# Reading a nanobody interface on a helix-turn-helix protein

The surface this nanobody covers is mostly helical, with short loops at its edges, and mixes charged side chains with hydrophobic ones. It belongs to a helix-turn-helix protein from Chitinophagaceae.

Target sequence: MARKAKQKVVIQTISDKEIDAIHLAIGKMLKERREALNATIDDFAYQVNISRSGLIRIEKGQDLTLRSLLKVVRGLGTTPEELFSAIPHKSSK

Starting nanobody: QVQLVESGGGLVQAGGSLRLSCAASGFTSNSYVVAWYRQAPGKEREWVAAITVLGGITKYADSVKGRFTISRDNAKNTVYLQMNSLKPEDTAVYYCYVVYWDSYWGQGTQVTVSA

Co-folded model of the target and the binder:
Amino acid sequence: MARKAKQKVVIQTISDKEIDAIHLAIGKMLKERREALNATIDDFAYQVNISRSGLIRIEKGQDLTLRSLLKVVRGLGTTPEELFSAIPHKSSK
Amino acid sequence: QVQLVESGGGLVQAGGSLRLSCAASGFTSNSYVVAWYRQAPGKEREWVAAITVLGGITKYADSVKGRFTISRDNAKNTVYLQMNSLKPEDTAVYYCYVVYWDSYWGQGTQVTVSA
């Protein structure tokens, strides 16, 4: 005769302001890595098969698709796992 | 506390060789790019070579292709620039530049190539 308490899941949200800050940080980091490889926007966009304007928007911190992220990340010689493992974690406590 | 230490600079006669080192510490993964830049007196800093540390993709400026080789030792967290067939025009302060989540410049190491 054991009763199991039902755990309530807490749904956390993220603000647009916080999302925008993350996009800016990703865009800056991707741009700096491309520049460290001495790759122009034109050449890099062509090589990874995205539009020039799409790459500019990504580097300026505008919203990006997973498809575009995978192309850019591969072109920079890394993986999504390695890239996102470096993002500072918020302490839950 | 990310730290970068360049070393291996010095004075060498034309035709000689030097190996520069860039030792990086304080990173939690190998997902970073290392570039070497150089700056001669009165000139702008110029890009020389780069490597993706995880993927091993290398690139070189046309002026150094065939003479310089960039490589890595991930166990030592160190990137090397092997400079062969050095010319007087290679004389400069050489800087390592590391891009992880943020970017970092080293302090520079002097390379002087005498005729």

All structures and binding effects here come from calculation, not experiment. Residues are numbered sequentially along each chain, not by an antibody scheme. Each step makes replacements in the nanobody and is compared with the baseline, the best design so far.

## The loops around target R33 and E82

Step 1. In CDR1, S29 hydrogen-bonds to target E82, while I57 in CDR2 grazes target G77. What do S29I and I57V do?

Prediction: Computed binding goes down sharply. Neither new residue holds a steady contact, and binder S31 loses its hydrogen bonds to target R33 and T78. Removing the serine hydroxyl may unsettle CDR1, though the two effects cannot be separated.

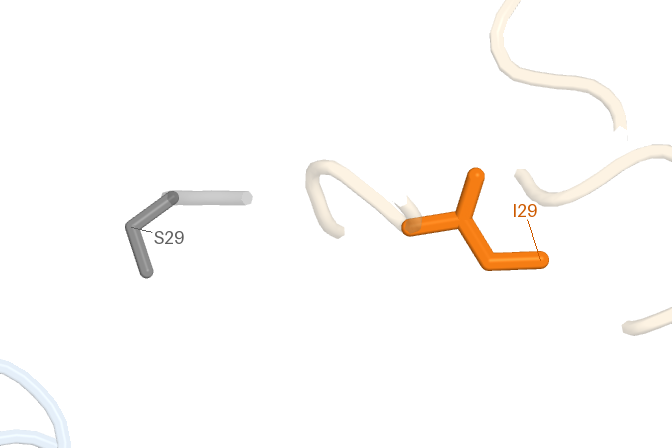
S29I, with the old binder overlaid on the new pose and no target residue near enough to draw; close-ups show old side chains gray, new ones orange and target residues blue. Dashes in these pictures mark polar contacts in a single prediction; the text goes by what most predictions agree on, which may be fewer bonds.

Step 2. V99 in CDR3 rests against target E32 and R33. What if V99Y accompanies S29H, which replaces the serine bonded to target E82?

Prediction: The pair is predicted to diminish binding greatly. H29 lies against target S85 and A86, and Y99 against K28, M29 and E32. Binder Y100 loses its backbone bond to target R33, suggesting that the larger ring displaces CDR3.

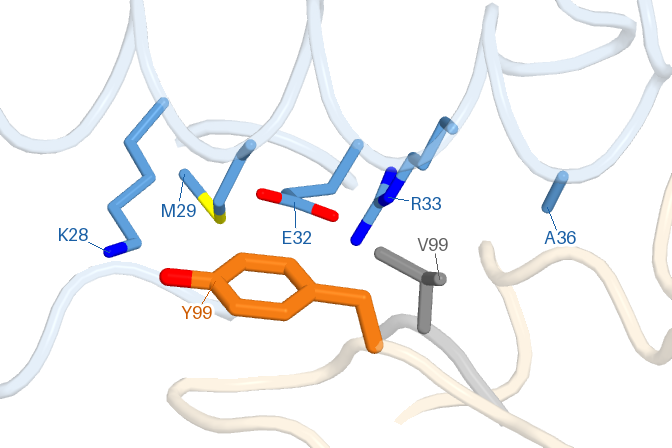
V99Y with target K28, M29, E32, R33 and A36.

Step 3. T52 touches target L37 and G77, Y97 touches A36, and V99 touches E32 and R33. How do T52S, Y97H and V99D fare?

Prediction: Computed binding goes down. S52 makes only glancing contacts, H97 has no steady partner, and D99 keeps only target E32. Reduced packing and an acid placed beside an acid are plausible costs.

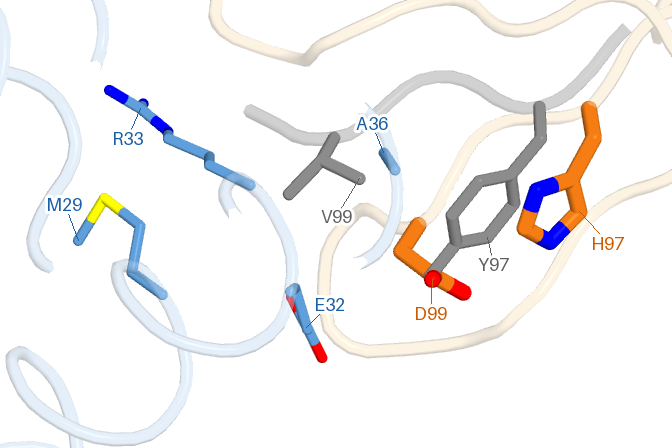
V99D and Y97H with target M29, E32, R33 and A36.

Step 4. S31 hydrogen-bonds to target R33 and T78 and leans on E82, the partner of binder S29. What follows from S29D and S31T?

Prediction: These replacements are predicted to diminish binding. D29 makes no lasting contact, perhaps repelled by target E82. T31 keeps the backbone bond to target R33 but loses both side-chain bonds, so a hydroxyl alone may not suffice.

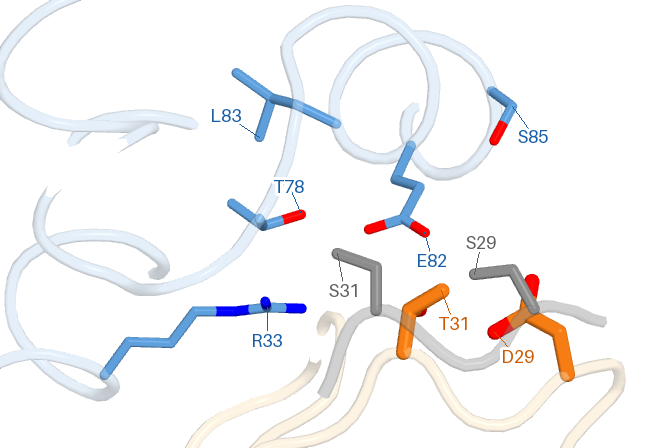
S31T and S29D with target R33, T78, E82, L83 and S85.

Step 5. N30 in CDR1 only brushes target E82. Does N30R matter?

Prediction: Computed binding goes up, and N30R joins the baseline. R30 still only brushes target E82, but binder S29 gains a bond to that residue's backbone, and binder W101 gains one to the backbone of target L83 and meets F84. A positive charge near the glutamate probably helps, although this model shows no salt bridge.

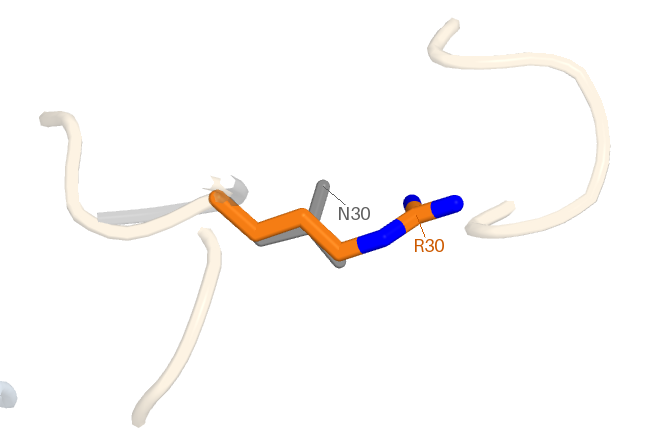
N30R, with no target residue near enough to draw.

Step 6. S29 bonds to target E82, S31 bonds to R33 and T78, and Y104 has no steady partner. What about S29N, S31W and Y104G?

Prediction: Computed binding falls steeply. N29 keeps only the bond to the target E82 backbone. W31 spreads over target M29, L30, R33, T78, E82, L83 and A86, but serine's side-chain bonds disappear, and binder A35 and Y97 leave target A36. The bulky ring may pry the surfaces apart elsewhere.

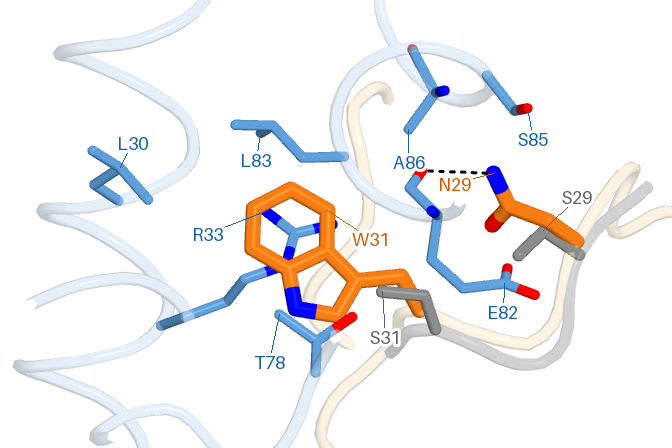
S31W and S29N with target L30, R33, T78, E82, L83, S85 and A86.

## The rim at target G77 and the contacts at E32

Step 7. In CDR2, V53 has no steady contact, and L54 lies against target T78 and E82. What do V53I and L54P bring?

Prediction: They are predicted to boost binding, and both are carried forward. I53 skims target G77 and T78, while P54 keeps leucine's partners. The contacts hardly explain the gain; proline may stiffen the loop in a useful shape.

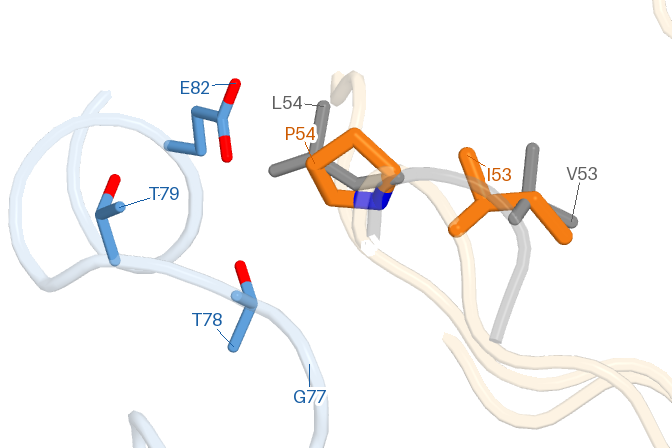
L54P and V53I with target G77, T78, T79 and E82.

Step 8. S29 now lacks a steady contact, and P54 sits against target T78 and E82. What happens with S29T and P54L?

Prediction: Computed binding goes down. T29 grazes target E82 and A86, and L54 keeps proline's partners, but binder W101 loses its bond to target L83 and its contact with F84. This fits a benefit from proline without isolating it.

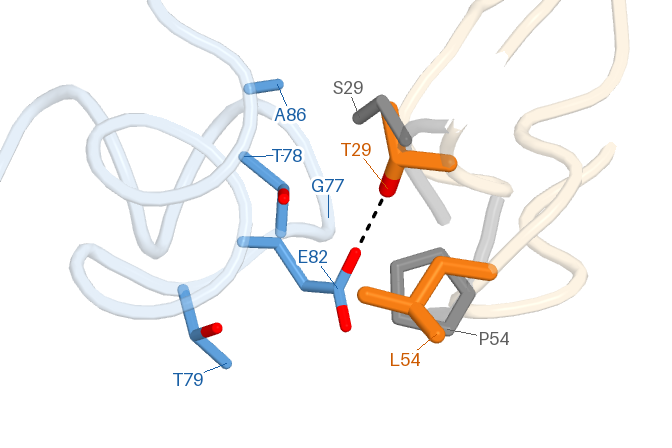
P54L and S29T with target G77, T78, T79, E82 and A86.

Step 9. Y32 lightly touches target R33, V99 rests on E32 and R33, and S103 brushes E32. How do Y32I, V99I and S103E compare?

Prediction: A large drop in binding is computed. Both isoleucines keep the old partners, but E103 makes no steady contact, and binder K59 and W101 lose their bonds to the target backbone. Repulsion between binder E103 and target E32 may contribute.

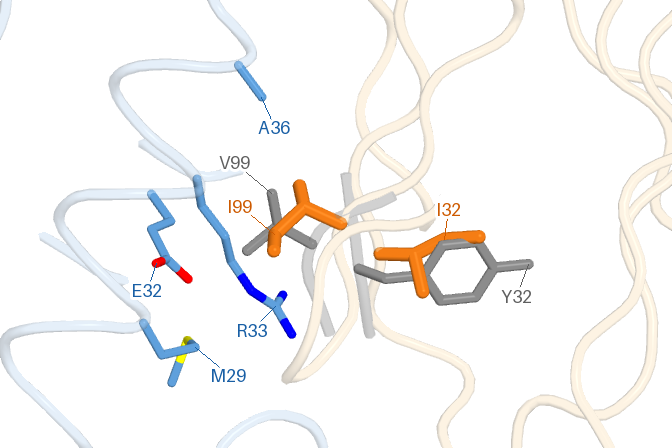
V99I and Y32I with target M29, E32, R33 and A36.

Step 10. G55 forms a backbone-to-backbone hydrogen bond with target G77. What does G55K change?

Prediction: Computed binding stays about level, so the baseline stands. K55 preserves the bond and adds packing against target G77. The position apparently has room for a side chain, though lysine brings no clear benefit.

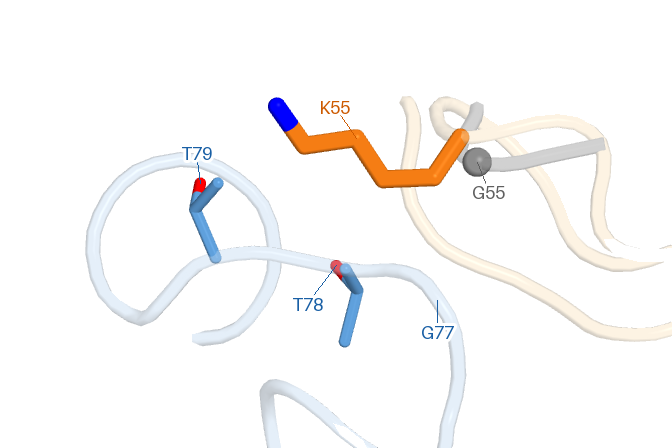
G55K with target G77, T78 and T79.

## CDR3 and the contacts along target R33, A36 and L37

Step 11. D102 in CDR3 has no steady target partner. What is the effect of D102N?

Prediction: Binding is predicted to be essentially unchanged, and the baseline stays. N102 has no steady partner either, so this charge seems dispensable.

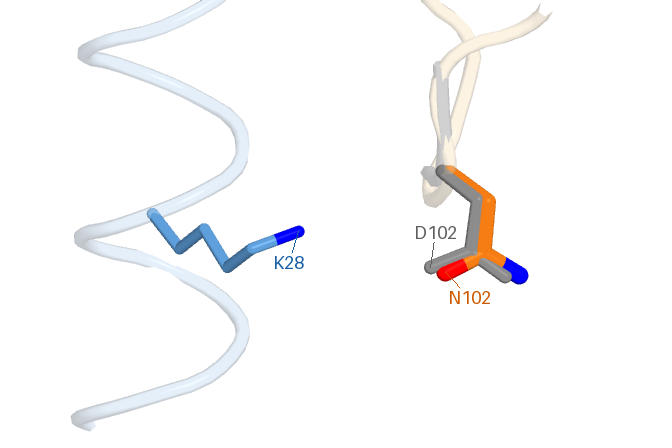
D102N with target K28.

Step 12. Y32 grazes target R33, V33 nestles against R33, A36 and L37, and Y97 touches A36. What comes of Y32H, V33Q and Y97L?

Prediction: The set is predicted to diminish binding severely. H32 loses contact and L97 scarcely reaches target A36. Q33 bonds to the target R33 backbone but leaves A36 and L37, while binder S31 loses its hydrogen bonds. A longer, polar side chain probably suits this snug site poorly.

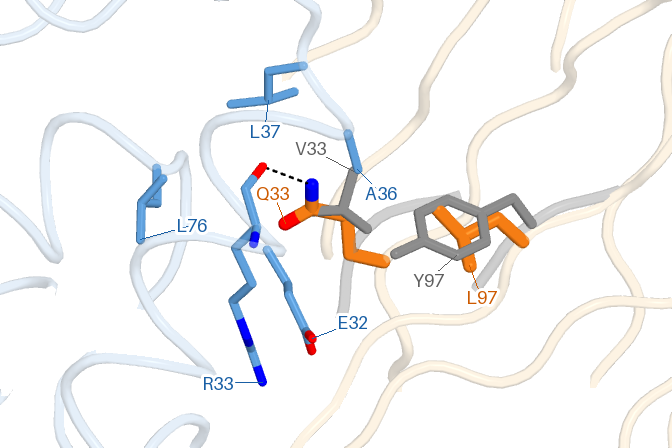
V33Q and Y97L with target E32, R33, A36, L37 and L76.

Step 13. V33 contacts target R33, A36 and L37, T52 contacts L37 and L76, and Y100 bonds to R33 and the A86 backbone. What do V33H, T52R and Y100N do?

Prediction: Computed binding goes far down. The model cannot place the nanobody reliably, so new contacts are unknown. Crowding around target L37 is one possible cause.

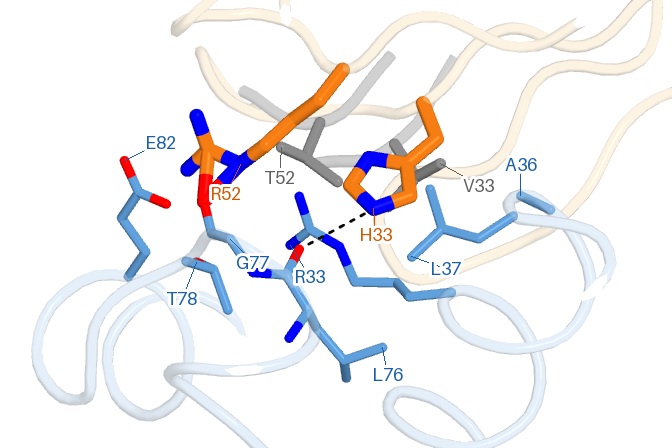
V33H and T52R with target R33, A36, L37, L76, G77, T78 and E82.

Step 14. G55 bonds to the target G77 backbone, Y100 bonds to R33 and A86, and D102 has no steady partner. What about G55I, Y100D and D102N?

Prediction: Computed binding goes up, and all three enter the baseline. I55 keeps the backbone bond and lies against target G77 and T78. D100 retains only its backbone bond to target R33, and N102 remains unengaged. Since D102N alone changes little, the gain likely comes from isoleucine's packing, aspartate's charge near the arginine, or both.

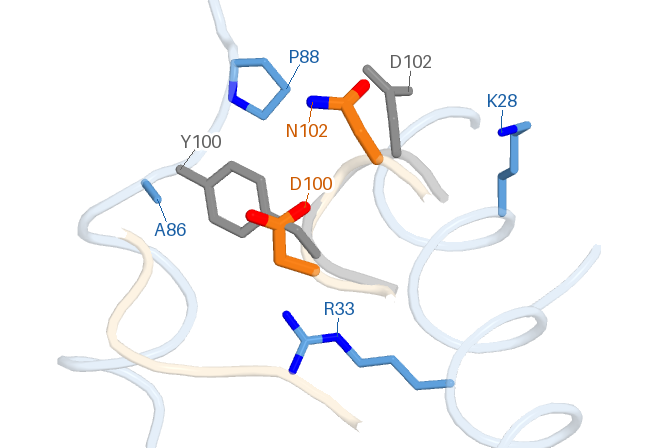
Y100D and D102N with target K28, R33, A86 and P88.

Step 15. W101 sits among target A25, I26, M29, L83, F84, A86, I87 and P88, while V33 meets R33, A36 and L37. How do V33Q and W101P fare?

Prediction: Predicted binding drops drastically, and no dependable pose emerges. Proline can neither fill tryptophan's hydrophobic space nor donate its hydrogen bond to target L83, though V33Q may share the blame.

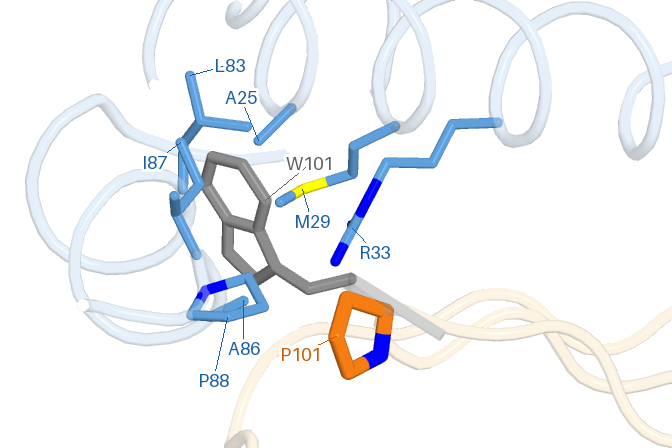
W101P with target A25, M29, R33, L83, A86, I87 and P88.

Step 16. S29 skims target A86, P54 touches T78 and E82, and D100 bonds through its backbone to R33. What follows from S29E, P54H and D100Y?

Prediction: These are predicted to diminish binding strongly. E29 finds no steady partner, H54 loses target T78, and Y100 keeps the backbone bond and touches A86. Binder R30 no longer lies against target E82, perhaps disturbed by the added acid next door.

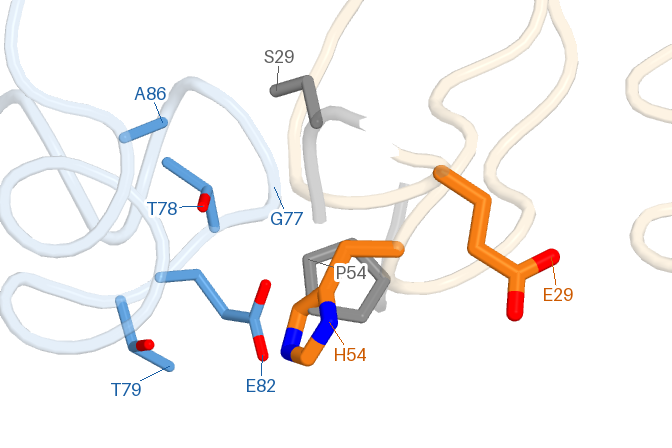
P54H and S29E with target G77, T78, T79, E82 and A86.

Step 17. R30 now forms a salt bridge with target E82, A35 touches A36, and V99 contacts E32 and R33. What do R30Q, A35N and V99I yield?

Prediction: Computed binding goes down heavily, leaving the pose uncertain. Glutamine cannot form the salt bridge, and the other two replacements may crowd the target helix.

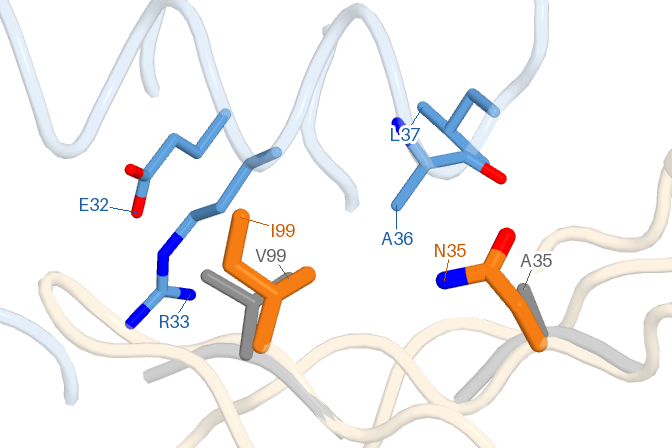
V99I and A35N, overlaid on the earlier design's pose, with target E32, R33, A36 and L37.

## What the target wants

The best design comes from step 14 and carries N30R, V53I, L54P, G55I, Y100D and D102N. Its interface is modelled with confidence, and its predicted binding is far above that of the start.

Final nanobody: QVQLVESGGGLVQAGGSLRLSCAASGFTSRSYVVAWYRQAPGKEREWVAAITIPIGITKYADSVKGRFTISRDNAKNTVYLQMNSLKPEDTAVYYCYVVDWNSYWGQGTQVTVSA

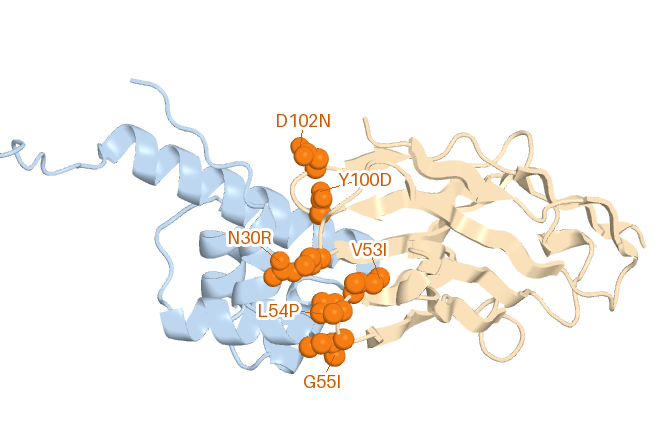
The final complex, with the target pale blue, the binder pale orange and side chains that differ from the start as orange spheres.

The predictions favor a large aromatic anchor, binder W101, in the hydrophobic patch around target M29, L83 and I87. Along target E32, R33, A36 and L37, they favor compact side chains at binder V33, A35, T52 and V99, supported by Y97 and by hydrogen bonds from W47 and K59 to the target backbone.

Near target E82, they favor a positive charge at binder position 30 and small serines at 29 and 31, with S31 bonding to target R33 and T78. Against target G77 and T78, they favor binder P54 and hydrophobic I55, with its backbone bond intact. Aspartate fits at binder position 100, while 102 accepts aspartate or asparagine.

The predictions disfavor extra bulk at the compact positions, loss of the tryptophan, and new acids beside target E32 or E82. Most of these preferences rest on combined replacements; among the gains, only N30R is tested alone.